Tuning a nanobody against a bacterial DUF2147 protein

The target is a bacterial DUF2147 domain-containing protein, or possibly one domain of it: MKNLILSLTILLSSLVVSANETNPKIYGYWLNNDSEILLIQTNNTFSRRYQSEVLAKGELIIGDNNISVLRTDTGEEYKLEYFLGEKTLVVKKPNSDEAWLFTKVGD

The binder is a nanobody (VHH) that starts as: EVQLVESGGGLVQPGGSLTLSCAASGFTISDYRLAWYRQAPGKKRELVAFIYDPGNASYMDSVKGRFTISRDNAKNSVYLQMNSLRAEDTAVYYCAAVSLVELRVSWGQGTLVTVSS

Computed backbone of the complex, before any changes:
């Protein structure tokens, strides 16, 4: 069962912050080791695809070192930590050693 | 039909060099982003090198300074120059073409690189 209070807060924050002025390099096309393409758009929506097929999509609240995710395809909500380099995006779940590495492949 | 064919793999000593080639047919690479992936037996596949158009490239950390990706649009080919090879570079190397229009990656069949220790 979703946390309705957190969901409403996340949705309202997403609507107020259209683009992340702190980390604008996060927007664009990202490629990982499994040949999935992650698109993060300036309206703070995302899709992750494998061979054109949508694996995940939703809305983001992008903070300084974390991302709150609302999966609009499943309704699932969670938070990720991230590090953004010049052409590198690393995301991980809190309290986990597992990380996903993405390389920027387009704006 | 999109086709990518890798060549240039083989057996090499540590510290040696190899040049991998990937010839494309059925499409023109000039409109694509290009990459090399590798997969060692029993390990996860990993993105080794990626080339933007024009002339911008990126590399996984463990190969920076040793590997160079390049493209020759006139020959419809992409290359991976591998220098200072190490045992951990042993893998099947795959050429890949990335379409941001279709959000799809096209693969070659792979070429085996073995670095004997």
């Amino acid at each position: 069962m979703k946390n309705l209070i957190l969901s409403l807060t996340i949705l309202l924050s997403s609507l107020v912050v259209s683009a992340n002025e702190t980390n604008p390099k996060i927007y664009g096309y990202w490629l990982n080791n499994d040949s999935e393409i992650l698109l993060i758009q300036t309206n703070n929506t995302f899709s992750r695809r494998y061979q054109s097929e949508v694996l995940a999509k939703g809305e983001l609240i992008i903070g300084d070192n974390n991302i709150s995710v609302l999966r609009t395809d499943t309704g699932e909500e969670y938070k990720l930590e991230y590090f953004l380099g010049e052409k590198t995006l690393v995301v991980k779940k809190p309290n986990s050693d597992e990380a996903w590495l993405f390389t920027k492949v387009g704006d | 039909e999109v086709q990518l064919v890798e060549s240039g793999g083989g057996l090499v000593q540590p510290g040696g060099s190899l040049t991998l080639s990937c010839a494309a047919s059925g499409f023109t690479i000039s409109d694509y982003r290009l990459a090399w992936y590798r997969q060692a037996p029993g390990k996860k596949r990993e993105l080794v090198a990626f080339i933007y158009d024009p002339g911008n490239a990126s590399y996984m950390d463990s190969v920076k300074g040793r590997f160079t990706i390049s493209r020759d649009n006139a020959k419809n080919s992409v290359y991976l120059q591998m220098n200072s090879l190490r045992a951990e570079d042993t893998a099947v190397y795959y050429c890949a073409a990335v379409s941001l229009v279709e959000l799809r990656v096209s693969w070659g069949q792979g070429t085996l690189v073995t670095v004997s220790s």

The site lies mostly on the target's strands, where nonpolar Y29, L31, I37 and V105 are joined by polar loop residues such as N33, Q51 and S52. The nanobody meets it with its three CDR loops and with framework residues Y37, L47 and W107. Numbering runs sequentially along each chain and follows no antibody scheme.

All structures and outcomes here are computed rather than measured, so real binding may differ. Each mutant is compared with its parent, the best design up to that point.

1. In CDR2, binder S58 only grazes target T103. Does S58→T make the nanobody a less effective binder in the prediction? Yes, less effective, so the parent stays. The threonine just brushes target K87, while binder Y37 loses its contacts with target N32 and N33, and binder L47 leaves target L31. The added methyl group may shift how the framework sits.

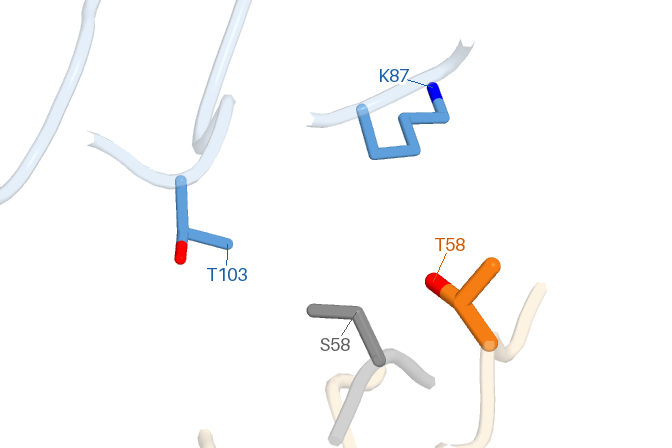
S58→T is shown with the old side chain in gray, the new one in orange, and target K87 and T103 in blue. Dashes in these pictures mark polar contacts in a single prediction; the text counts only contacts that most of the models share.

2. Binder R33, in CDR1, hydrogen-bonds to the backbone of target V105. With R33→F, would the binder be expected to hold on more firmly? No, far less firmly, and the substitution is dropped. The mutant cannot be placed reliably on the target. A phenyl ring has no hydrogen-bond donor, so losing that link is a likely cause.

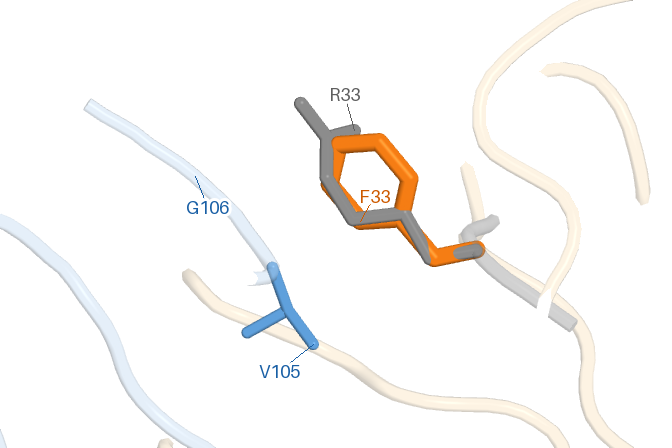
R33→F is shown with target V105 and G106.

3. May I ask whether R33→E, replacing the same hydrogen-bonding arginine, is bad news for predicted binding? Yes, very bad news, and arginine stays. No trustworthy complex emerges here either. Glutamate is polar, but it is shorter, opposite in charge and unable to donate to a backbone carbonyl, which suggests that polarity alone is not enough.

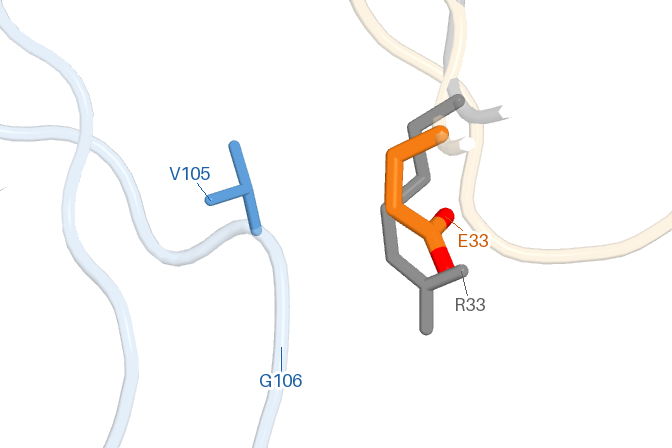
R33→E is shown with target V105 and G106.

4. In CDR3, binder R104 lies against target Q51 and hydrogen-bonds to target S52. Does R104→G weaken modelled binding? Yes, greatly, so the parent stands. The mutant's position on the target is uncertain. Glycine removes the side chain and frees the backbone, so it may both cost contacts and loosen the loop.

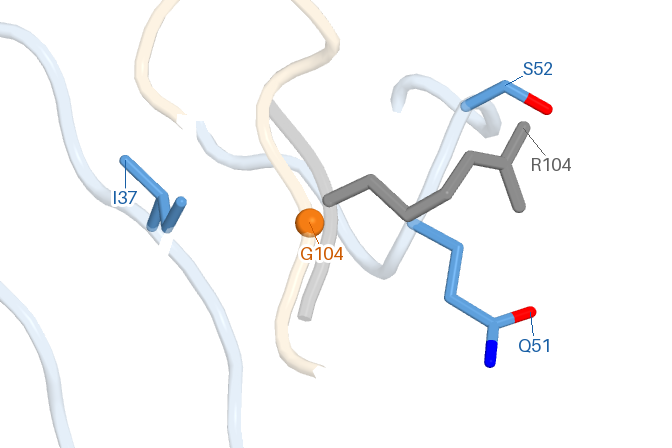
R104→G is shown with target I37, Q51 and S52.

5. Binder L100, also in CDR3, rests against target Y29 and V105. Would L100→D give a firmer predicted grip? No, a much weaker one, and leucine is retained. There is no dependable bound structure to inspect. Aspartate would have to shed water to sit against these nonpolar side chains, probably with little in return.

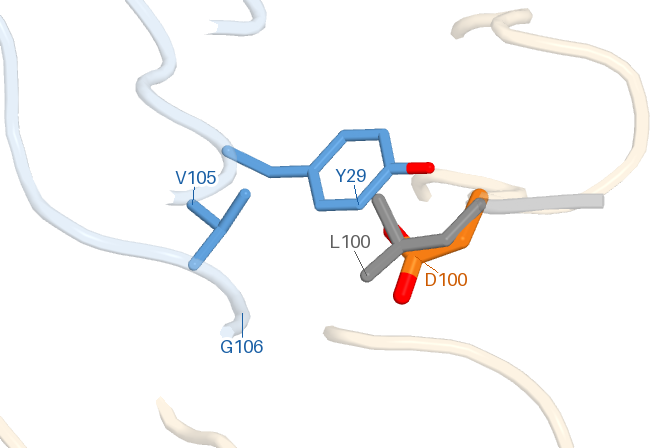
L100→D is shown with target Y29, V105 and G106.

6. Binder L103 in CDR3 touches target Y29, I37 and R49, and its backbone hydrogen-bonds to that of target S52. Is L103→V bad news for computed binding? Yes, it is bad news, and the mutant is set aside. Valine keeps target I37 and R49 but loses Y29 and the S52 bond. Binder V98 gains contact with target V105 and binder W107 a hydrogen bond to target S35, but binder Y37 and L47 lose the same contacts as in mutant 1. The shorter side chain seems to reseat the interface.

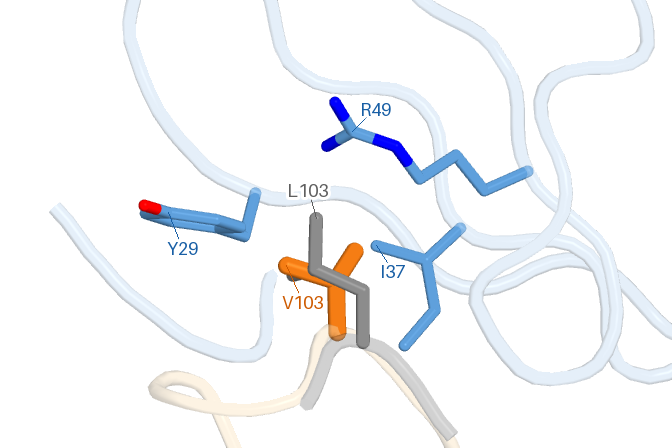
L103→V is shown with target Y29, I37 and R49.

7. Binder F50, in CDR2, leans on target V105. Does F50→E leave the binder less effective in the model? Yes, far less effective, so it is not kept. No convincing binding arrangement is found. A likely reason is that a charged carboxylate makes a poor neighbour for the methyl groups of a valine.

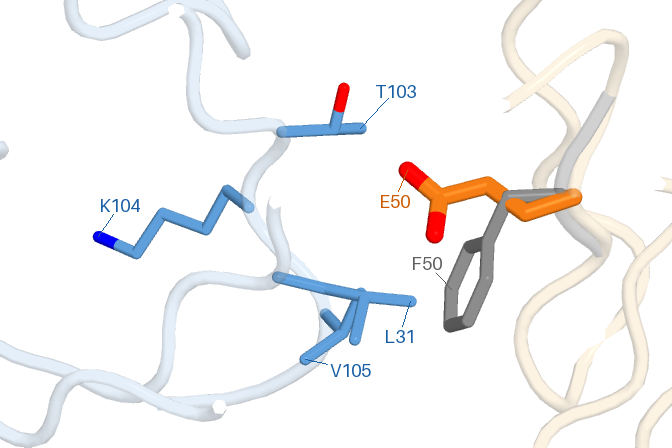
F50→E is laid onto the parent's pose, with target L31, T103, K104 and V105.

8. Return to binder L100 and its contacts with target Y29 and V105. With L100→V, would the predicted hold be firmer? No, far less firm, and leucine stays. The complex cannot be modelled with confidence. Valine is nonpolar but shorter and branched nearer the backbone, so together with the aspartate result this suggests that the position needs leucine's reach and shape.

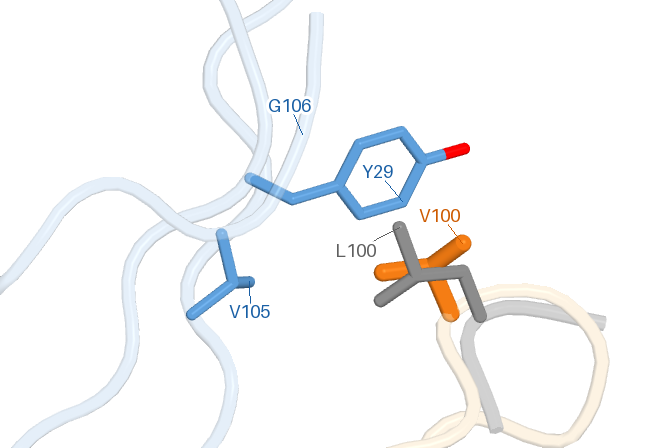
L100→V is shown with target Y29, V105 and G106.

9. Binder S99 in CDR3 makes only glancing contact with target I37. Is S99→T bad news for expected binding? Yes, very bad news, so serine remains. The mutant has no reliable placement, and so faint a contact does not explain so large a loss. Perhaps the loop's shape cannot accommodate a branched side chain here.

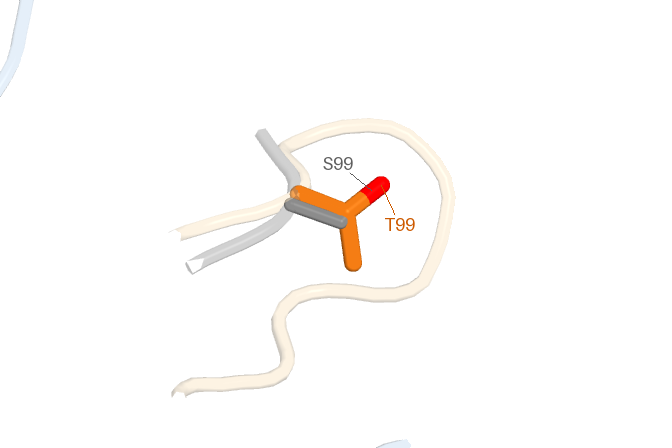
S99→T is shown with no target residue close enough to be drawn.

10. F50→H puts a different ring where the binder's phenylalanine meets target V105. Does it reduce predicted binding? Yes, sharply, and the parent is unchanged. The bound arrangement is again uncertain. Histidine is aromatic but much more polar, so, like glutamate, it may be a poor match for this nonpolar spot.

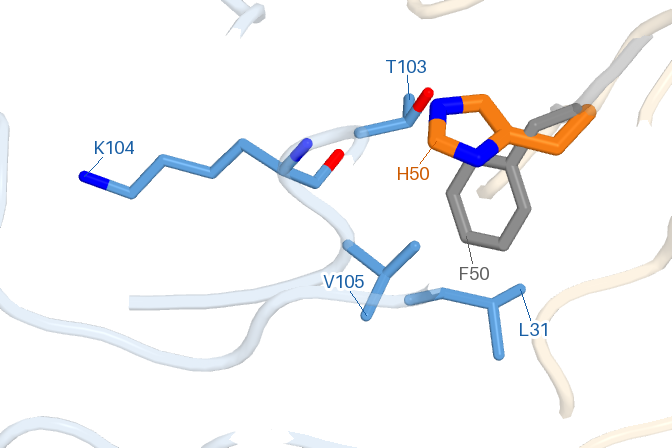
F50→H is laid onto the parent's pose, with target L31, T103, K104 and V105.

11. The binder's own V105, in CDR3, touches target S35 and hydrogen-bonds through its backbone to target Q51. Would V105→S tighten the modelled hold? No, it loosens it greatly and is discarded. No credible complex results. Serine could in principle make the same backbone bond, so valine probably contributes by filling space or keeping this stretch extended.

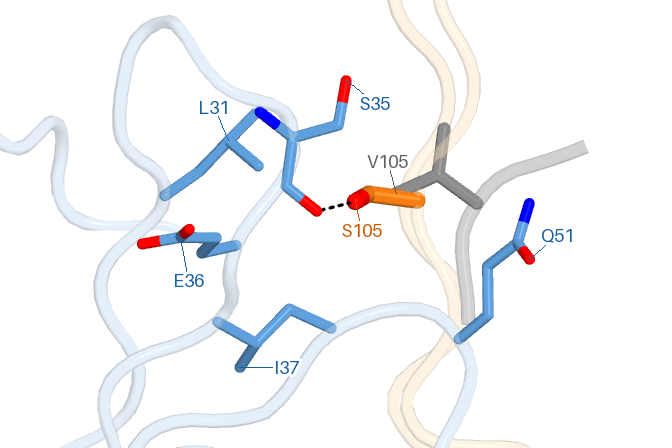
Binder V105→S is shown with target L31, S35, E36, I37 and Q51.

12. Consider again binder F50, which lies against target V105. May I ask whether F50→L is bad news for predicted binding? No, it is good news, and this mutant becomes the parent. Leucine touches the same target valine, so the contacts alone do not explain the gain. It stays nonpolar, unlike glutamate and histidine, and may fit more easily than the broad phenyl ring.

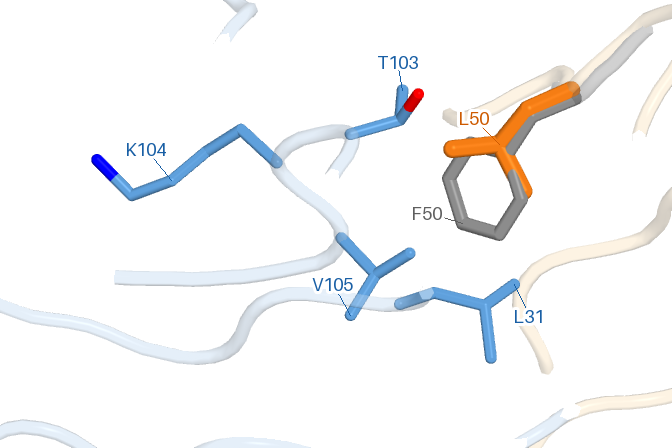
F50→L is shown with target L31, T103, K104 and V105.

13. Binder L34, in CDR1, has no consistent contact with the target. Does L34→F make the binder less effective in the prediction? No, more effective, and the new parent carries F50→L/L34→F. Phenylalanine makes no lasting target contact either, but binder Y37 now reaches target L31. This position usually faces a nanobody's core, so a larger side chain may adjust the binding surface from beneath.

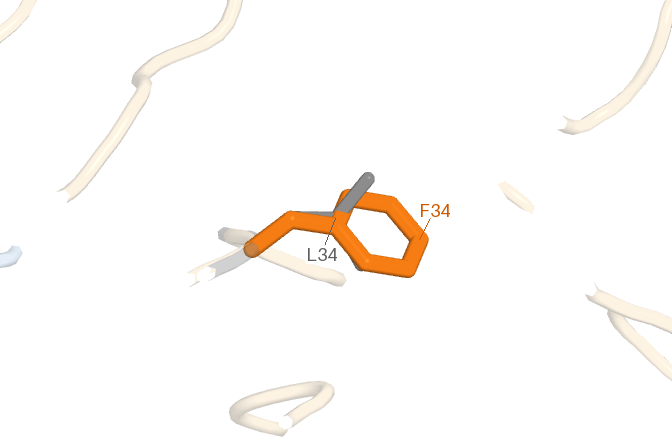
L34→F is shown with no target residue near enough to appear.

14. In this parent, binder S58 lightly brushes target K87 and T103. Would S58→T now be expected to give a firmer hold? No, a less firm one, so serine stays. Threonine settles against target T103, an added contact that does not account for the decline. With the same result in two parents, the branched side chain itself may be awkward here.

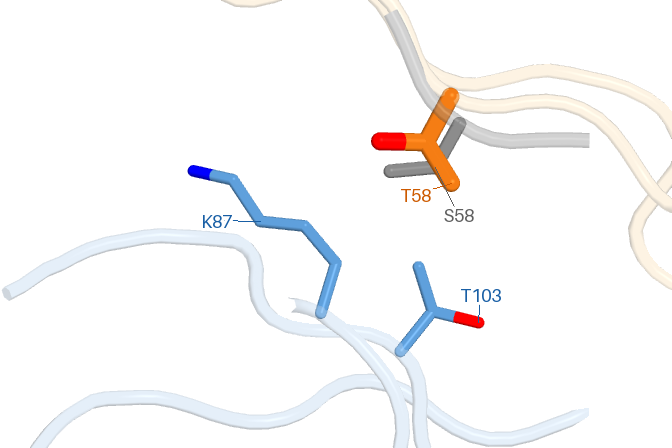
S58→T is shown with target K87 and T103.

15. Binder Y52 in CDR2 lies against target K87, K104 and V105, and hydrogen-bonds to the backbone of K104. Is Y52→L bad news for computed binding? No, it is good news, and the substitution joins the parent. Leucine keeps only target V105, while binder Y37 leaves target L31 and binder L47 leaves target T103. However, the backbone of binder A57 gains a hydrogen bond to target K87. The smaller side chain may let CDR2 settle better despite the lost contacts.

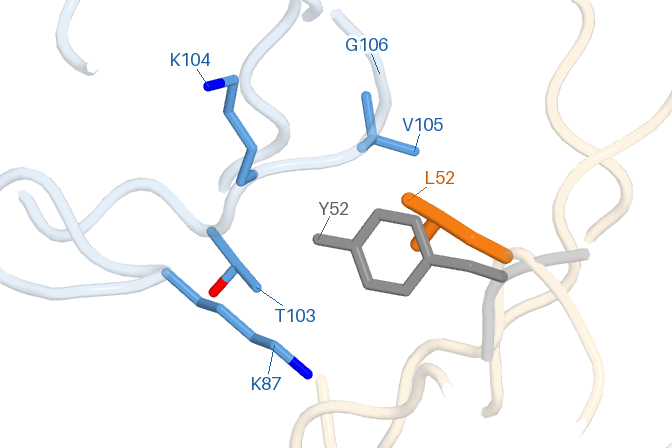
Y52→L is shown with target K87, T103, K104, V105 and G106.

16. Binder N56, in CDR2, hydrogen-bonds to target K87. Does N56→D make the binder less effective in the model? No, about equally effective, and the parent keeps asparagine. Aspartate forms a salt bridge with target K87, but the backbone bond from binder A57 to that lysine disappears. The gain and the loss may roughly cancel.

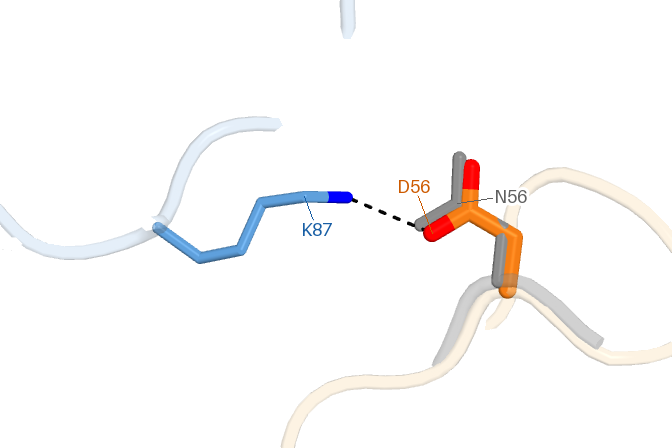
N56→D is shown with target K87.

17. Binder L50 now touches both target T103 and V105. Would restoring the original ring with L50→F strengthen the predicted hold? No, it weakens it greatly, and leucine stays. Phenylalanine touches only target V105. Binder L47 regains target T103, but binder R33 no longer rests against target V105, and framework R45 loses its hydrogen bonds to the backbone of target N33 and D34. The bulkier ring probably keeps the surrounding surfaces from closing together.

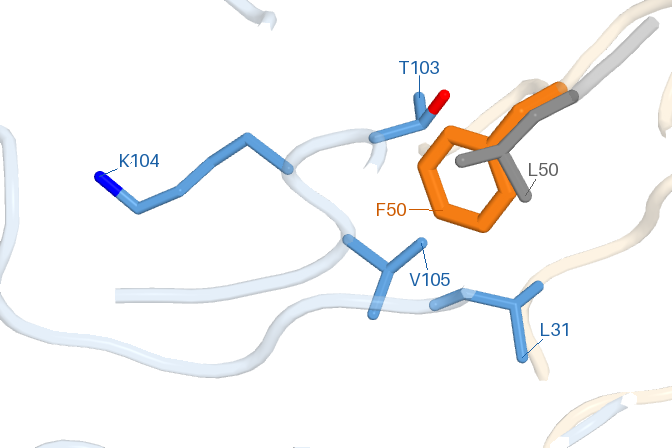
L50→F is shown with target L31, T103, K104 and V105.

18. L50→D replaces that same binder leucine, beside target T103 and V105, with a similarly branched side chain. Is this bad news for predicted binding? Yes, very bad news, and the parent stands. The mutant finds no well-defined place on the target. As with glutamate and histidine, the likely trouble is a polar group on a nonpolar patch.

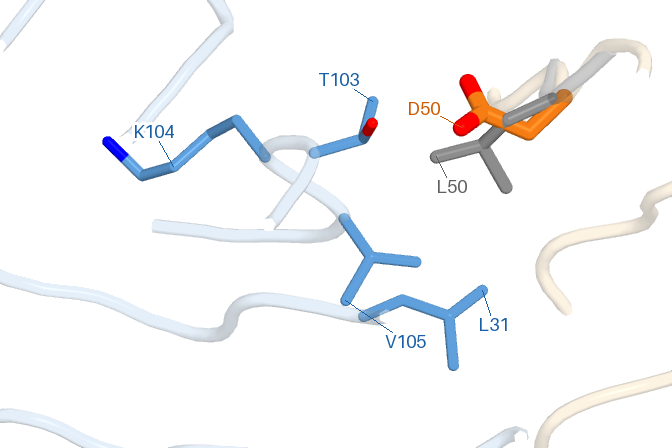
L50→D is laid onto the parent's pose, with target L31, T103, K104 and V105.

The best design overall carries L34→F/F50→L/Y52→L. It is predicted to bind far better than the starting nanobody, and its interface is modelled with confidence.

Its sequence is: EVQLVESGGGLVQPGGSLTLSCAASGFTISDYRFAWYRQAPGKKRELVALILDPGNASYMDSVKGRFTISRDNAKNSVYLQMNSLRAEDTAVYYCAAVSLVELRVSWGQGTLVTVSS

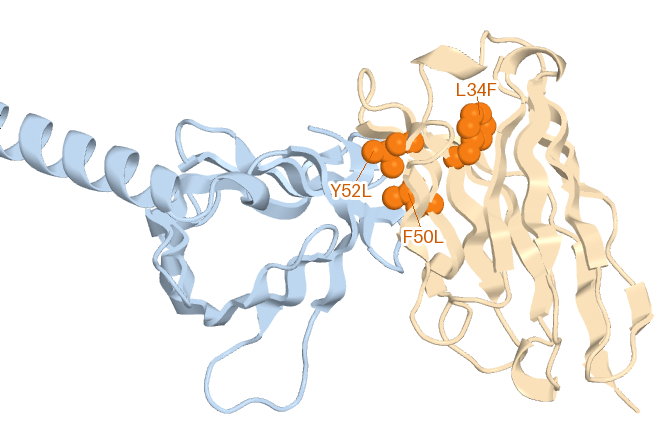
The final complex shows the target in pale blue and the binder in pale orange, with the side chains changed by L34→F/F50→L/Y52→L as orange spheres.

What, then, does this target want from a binder? The predictions favor nonpolar side chains of the proper size around target V105, with leucine at binder positions 50, 52 and 100. Leucine does better than the original aromatic residues at 50 and 52, and better than valine at 100. It also beats valine at binder 103, where it spans target Y29, I37 and R49. Away from the contact surface, phenylalanine is favored over leucine at binder 34.

Hydrogen bonds, many to the target's backbone, surround these contacts in the model. Binder R33 bonds to target V105, framework Y37, R45 and L47 to target N32 through D34, and binder N56 and A57 to target K87. Binder residues 102 to 105 hold the target's Q51 and S52 loop, and binder W107 rests on target S35. The predictions favor keeping arginine at binder 33 and 104 and valine at binder 105, while asparagine and aspartate serve about equally at 56.

They disfavor charged or polar side chains at binder 50, aspartate at 100, and even the small step from serine to threonine at 58 or 99. Against this target, how well a side chain fits appears to matter more for predicted binding than how many residues it touches.